How can a small helical protein cover a patch of leucine and phenylalanine side chains while also satisfying the carboxylates and backbone groups around it? That is the problem posed by this site on the colicin D immunity protein domain-containing protein of Duganella radicis.

Target sequence: MSNQKSDWRERIMRTAFDKFSYLIGLFLRQQLSAQEFSGTFINQFLDEKEPLPEPLFLLLDELFGDADSFTTDQGLLAENPGFYLDEKGLEAKTRDILRRMQMWHTRSQDAVEAMRQFEKIEGVEEQQILDWIAEGRT

Starting minibinder, 75 residues: NEIEEIEKFFESLEGFSPEEVKKALEELAENFPIDSPRAKKLAGRFFRDFVRRQGFSFEEIKELFRFFRKILKRQ

The binder meets the target with its third and fourth helices. All structures here are computed, so every effect on binding is a prediction rather than a measurement.

Trial 1 makes p.Pro37Glu in helix 3, where the binder's proline has no stable contact with the target. The result is a predicted gain, and the change is carried forward. Glu37 only grazes target Thr71 and Leu76, while binder Arg48 now rests against target Asp68. Such modest contacts leave the cause uncertain.

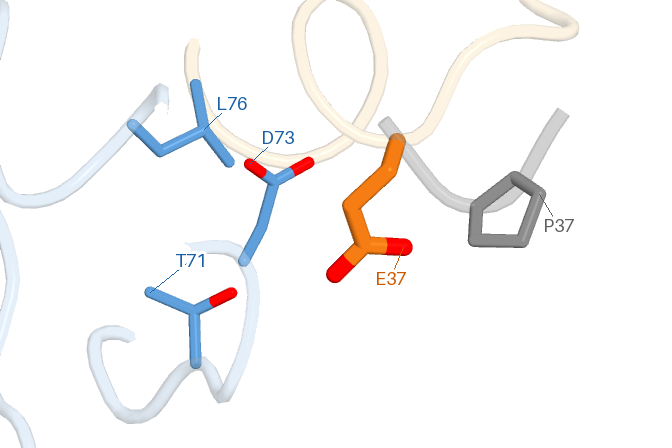
The p.Pro37Glu change with target Thr71, Asp73 and Leu76, showing the old side chain in gray, the new one in orange and target residues in blue. The close-ups each come from a single predicted structure, whose polar contacts are dashed; a bond that most other predictions lack is treated as absent in the text.

Trial 2 introduces p.Gly44Leu at a helix 3 glycine that just brushes target Asp68. It scores far below the best design so far. No reliable bound arrangement emerges, perhaps because there is too little room for a branched hydrocarbon beside that carboxylate.

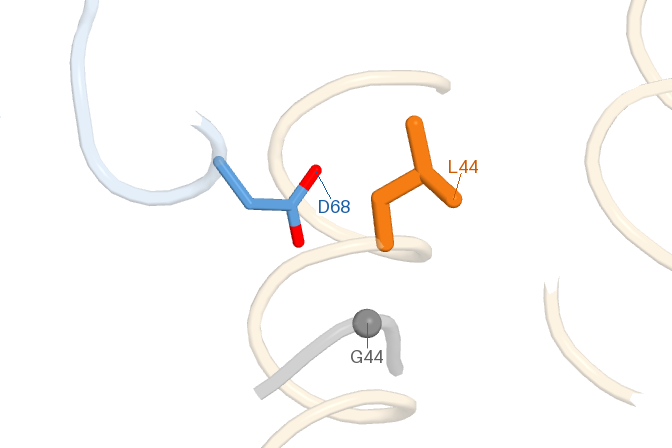
The p.Gly44Leu change beside target Asp68.

Trial 3 combines p.Lys41Tyr/p.Arg48Asn in helix 3. Lys41 hydrogen-bonds to the target backbone at Asp68 and Phe70 and lies against Leu76 and Tyr84. Arg48 covers target Phe64, Gly65 and Asp68, with a salt bridge to Asp68 and a hydrogen bond to Ser69. The predicted loss is large. The binder cannot be placed with confidence, plausibly because long, positive donors are removed from an acidic surface, though neither change is isolated.

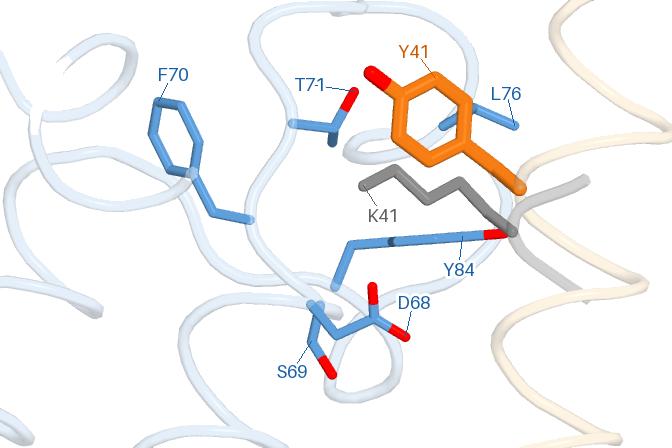
The p.Lys41Tyr change with target Asp68, Ser69, Phe70, Thr71, Leu76 and Tyr84.

Trial 4 moves to helix 4 with p.Arg66His. The arginine lies against target Leu46 and hydrogen-bonds to its backbone. The variant is far inferior by the score. His66 makes only glancing contact with target Leu46 and Asp47, and binder Arg48 loses its hold on target Asp68 and Ser69. Histidine probably lacks the reach needed here.

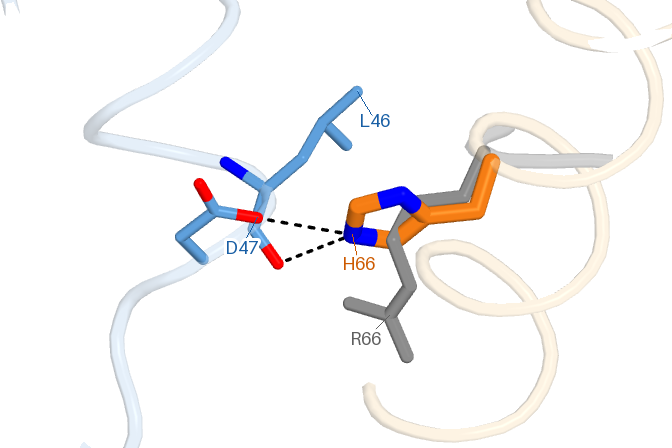
The p.Arg66His change near target Leu46 and Asp47.

Trial 5 tests p.Arg38Ile/p.Arg66Tyr. Arg38, in helix 3, touches target Leu76 and forms a salt bridge with Glu79, while Arg66 holds target Leu46. The pair is predicted to be strongly deleterious. The modelled complex is too uncertain to read, but removing positive charge from both helices may weaken the match to this acidic site.

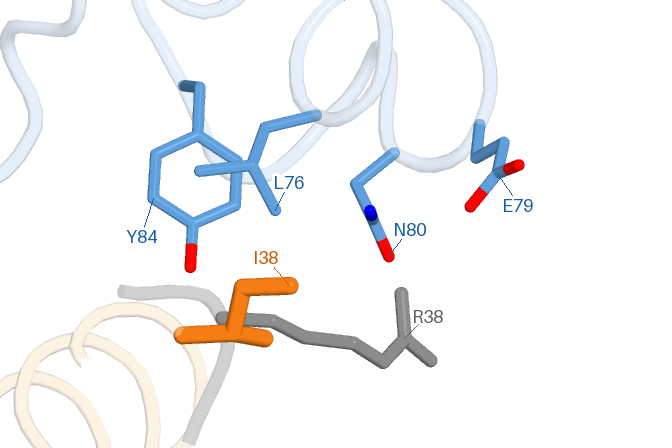
The p.Arg38Ile change with target Leu76, Glu79, Asn80 and Tyr84.

Trial 6, p.Arg66Lys, again replaces the arginine bonded to the backbone of target Leu46. It is predicted to be neutral, and Arg66 stays. Lysine keeps the packing against Leu46 and trades the hydrogen bond for a salt bridge with target Asp47. Set beside histidine and tyrosine, this suggests that a long, positive side chain suits the position.

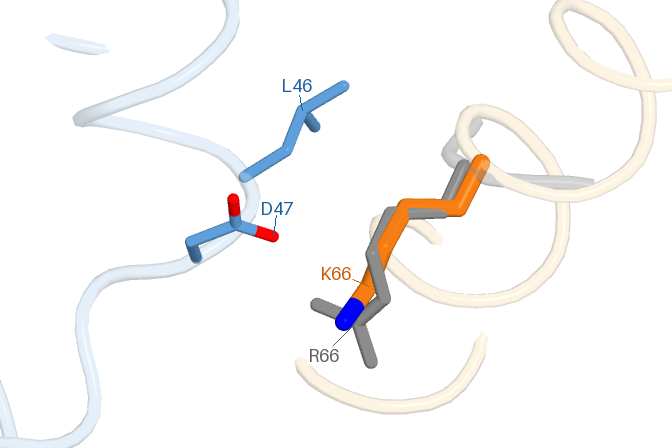
The p.Arg66Lys change near target Leu46 and Asp47.

Trial 7 pairs p.Gly44Ser/p.Arg69Phe. Gly44 sits lightly against target Asp68, and Arg69, in helix 4, leans on target Ile42. The design scores far above the best design so far, and both changes are kept. Ser44 hydrogen-bonds to target Asp68 and Phe69 settles onto target Leu46 and Phe64, although binder Arg45 and Arg48 give up some contacts. A small hydroxyl suits a nearby carboxylate, and a ring suits a nonpolar patch, but their shares of the gain cannot be separated.

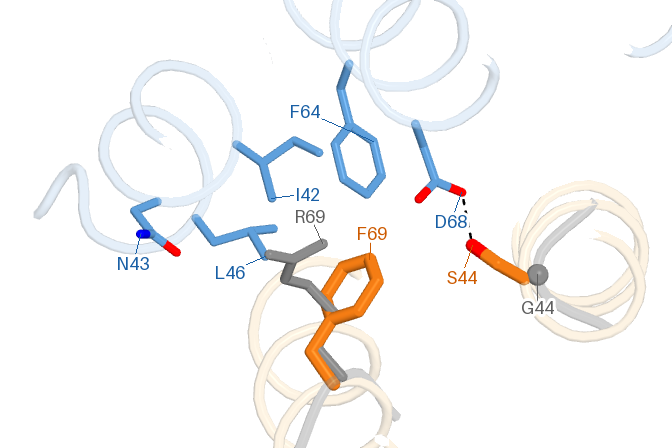
The p.Gly44Ser/p.Arg69Phe changes with target Ile42, Asn43, Leu46, Phe64 and Asp68.

Trial 8 applies p.Leu42Val/p.Phe69Tyr. Leu42, in helix 3, contacts target Phe83, and Phe69 covers target Leu46 and Phe64. The outcome is a predicted loss. Val42 merely skims target Leu76 and Tyr84, whereas Tyr69 retains the ring's contacts, adds target Ile42 and hydrogen-bonds to Asp68. The cost could come from leaving Phe83 or from partly burying a hydroxyl.

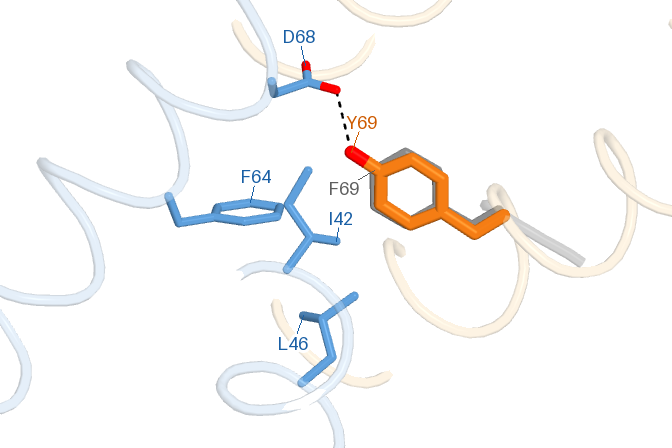
The p.Phe69Tyr change with target Ile42, Leu46, Phe64 and Asp68.

Trial 9 makes p.Lys62Ser in helix 4. The lysine stretches across target Leu46 and Phe57 and hydrogen-bonds to the backbone of Glu48. This variant scores far below the best design so far. Ser62 retains only a faint contact with target Phe57, so the position appears to need both the hydrocarbon stem and the donor at its tip.

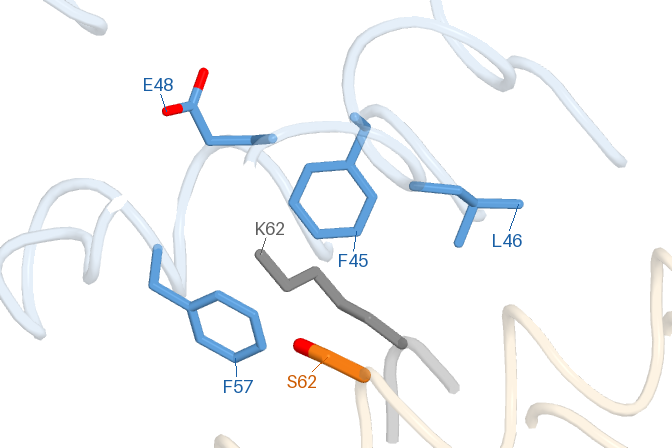
The p.Lys62Ser change with target Phe45, Leu46, Glu48 and Phe57.

Trial 10 introduces p.Lys41Arg/p.Lys62Arg. Both lysines bond to the target backbone, Lys41 at Asp68 and Phe70, and Lys62 at Glu48. A large predicted loss follows. Arg41 drops the bond to target Phe70 but gains a salt bridge with Asp68, while Arg62 keeps the lysine's partners and adds a backbone bond to target Phe45. These contacts do not readily explain the size of the loss.

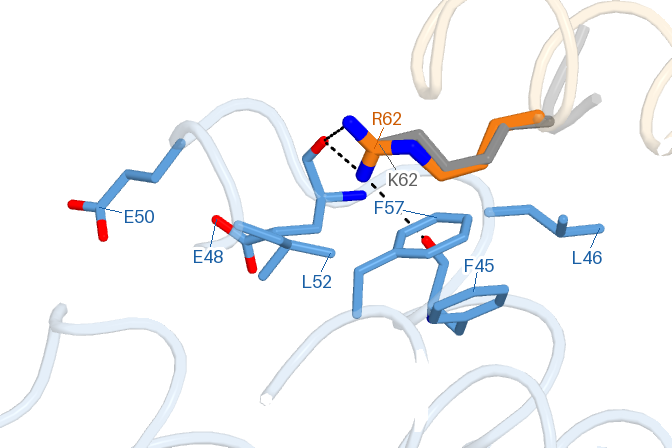
The p.Lys62Arg change with target Phe45, Leu46, Glu48, Glu50, Leu52 and Phe57.

Trial 11, p.Ser44Asn, replaces the serine that hydrogen-bonds to target Asp68. It is far inferior by the score. Asn44 also bonds to Asp68, yet binder Lys62 and Phe65 lose their packing against target Leu46. Together with the leucine result, this suggests that extra bulk at position 44 disturbs the seating of the binder.

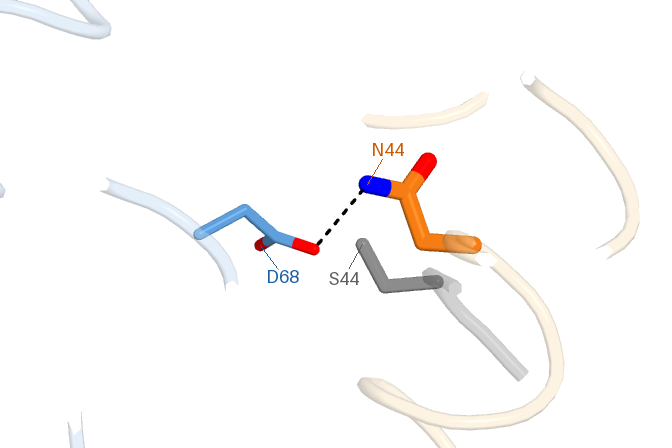
The p.Ser44Asn change beside target Asp68.

Trial 12 tests p.Phe58Tyr, at a helix 4 ring resting on target Glu54 and Phe57. The change is predicted to be deleterious. Tyr58 stays on Phe57 and hydrogen-bonds to Glu54, but helix 3 exchanges some packing against target Phe64, Phe83 and Tyr84 for contacts with Asp68 and Leu76. The new bond may not repay that rearrangement.

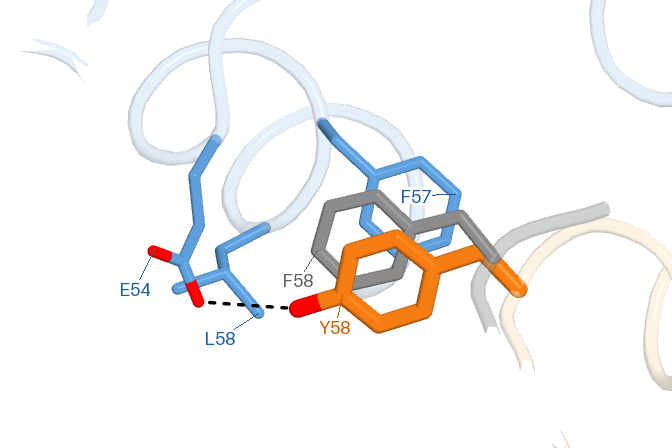
The p.Phe58Tyr change with target Glu54, Phe57 and Leu58.

Trial 13 makes p.Ile3Ala in helix 1, where the isoleucine has no persistent target contact. It scores level with the best design so far and is not kept. Ala3 likewise has no steady partner, consistent with a position that contributes little to the interface.

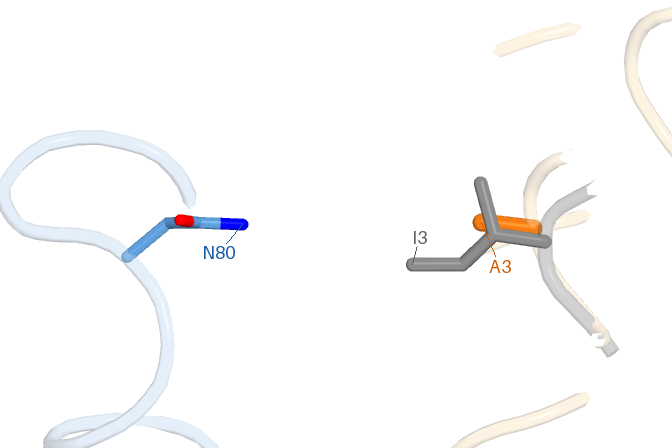
The p.Ile3Ala change, shown with target Asn80.

Trial 14 introduces p.Phe65Tyr in helix 4, where the ring lies on target Leu46 and Phe64. The variant is superior by the score and becomes the best design so far. Tyr65 keeps those contacts, extends to target Phe45 and Asp61, and hydrogen-bonds to Asp61. Binder Arg45, Arg48 and Phe58 also gain contacts. The hydroxyl probably helps because it finds an acceptor while the ring stays seated.

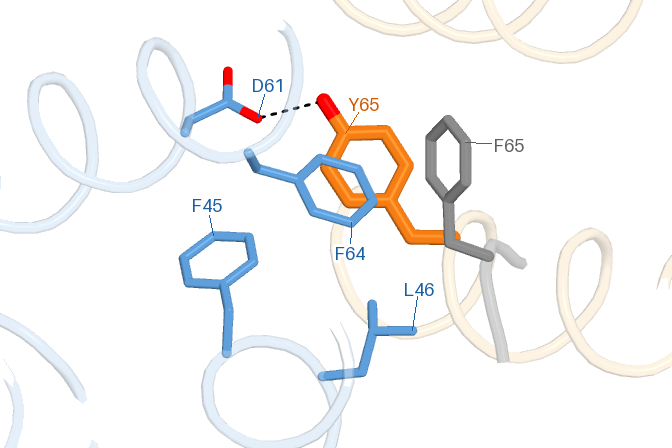
The p.Phe65Tyr change with target Phe45, Leu46, Asp61 and Phe64.

Trial 15 combines p.Ile3Val/p.Leu42Tyr. Ile3 now grazes target Asn80 and Phe83, and Leu42 rests on Phe83. The pair is predicted to be neutral and is set aside. Val3 has no lasting contact, while Tyr42 lies against target Leu76, Phe83 and Tyr84 and hydrogen-bonds to Glu79 and Asn80. Binder Glu37, however, loses target Thr71 and Leu76, so the gains and losses may cancel.

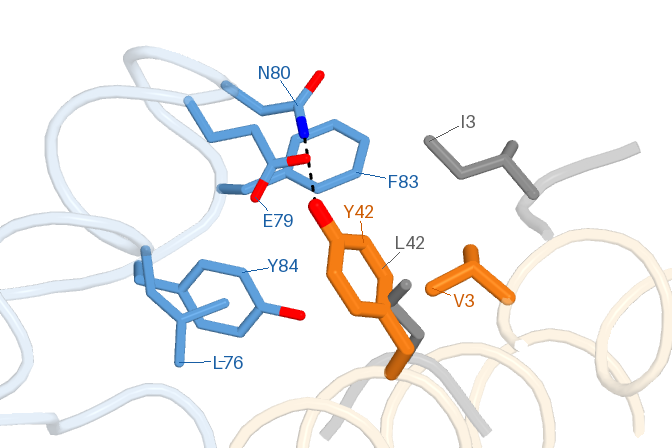
The p.Ile3Val/p.Leu42Tyr changes with target Leu76, Glu79, Asn80, Phe83 and Tyr84.

Trial 16 applies p.Glu37Asp/p.Arg52Lys in helix 3. Glu37 at this stage hydrogen-bonds to target Thr71 and touches Leu76, close to the like charge of Asp73. Arg52 engages target Asp61 through a salt bridge and a backbone hydrogen bond. The design scores below the best design so far. Asp37 has no stable partner, Lys52 scarcely reaches target Asp61, and binder Leu42 leaves target Phe83. Shorter reach at either changed position could be responsible.

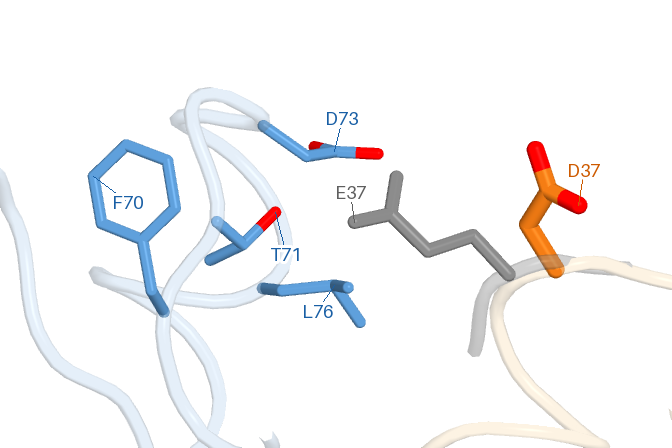
The p.Glu37Asp change with target Phe70, Thr71, Asp73 and Leu76.

Trial 17 tests p.Lys41Arg alone. The lysine bonds to the backbone of target Asp68 and Phe70 and lies against Tyr84. The result is a predicted loss. Arg41 reproduces those contacts, but binder Phe69 loses its packing against target Asp68. A compact ammonium group may fit here better than a broad guanidinium, though the contacts offer only weak evidence.

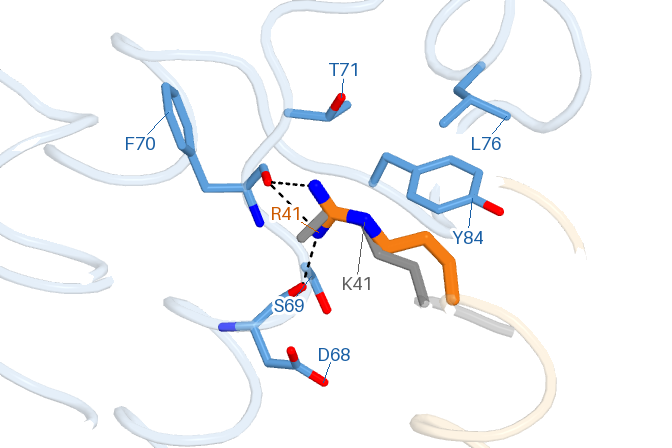
The p.Lys41Arg change with target Asp68, Ser69, Phe70, Thr71, Leu76 and Tyr84.

The best design overall comes from trial 14 and carries p.Pro37Glu/p.Gly44Ser/p.Phe65Tyr/p.Arg69Phe. It scores far above the starting design, and its interface is predicted with confidence.

Final sequence: NEIEEIEKFFESLEGFSPEEVKKALEELAENFPIDSERAKKLASRFFRDFVRRQGFSFEEIKELYRFFFKILKRQ

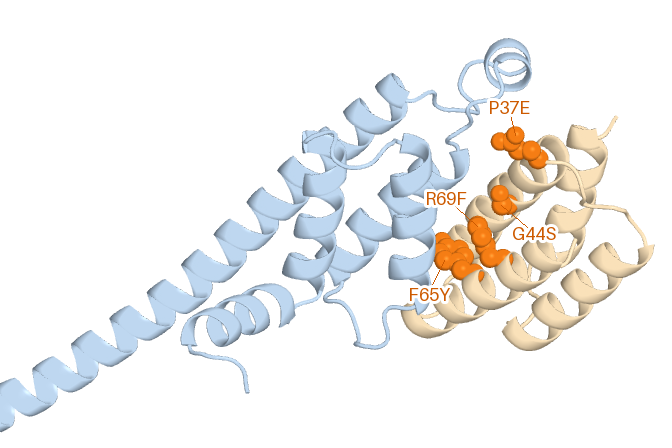
The whole final complex, with the target in pale blue, the binder in pale orange and side chains that differ from the start as orange spheres.

The predictions favor a binder whose helix 4 lays aromatic rings over the target's nonpolar patch: Phe58 on target Phe57 and Leu58, and Tyr65 and Phe69 on target Leu46 and Phe64, with the tyrosine hydroxyl reaching Asp61. Long, positive side chains complete this face, with lysine at binder position 62 and arginine or lysine at 66.

On helix 3, they favor glutamate at 37, lysine at 41 for the target backbone, and a small residue at 44, where serine can bond to target Asp68. Binder Arg38, Arg48 and Arg52 pair with target Glu79, Asp68 and Asp61, respectively, although none is tested alone, and binder Leu42 and Arg45 cover target Phe83.

The predictions argue against bulk at binder position 44, short side chains at 62 or 66, arginine at 41 and tyrosine at 58. An added hydrogen bond is not enough by itself, and appears most useful when the surrounding packing survives.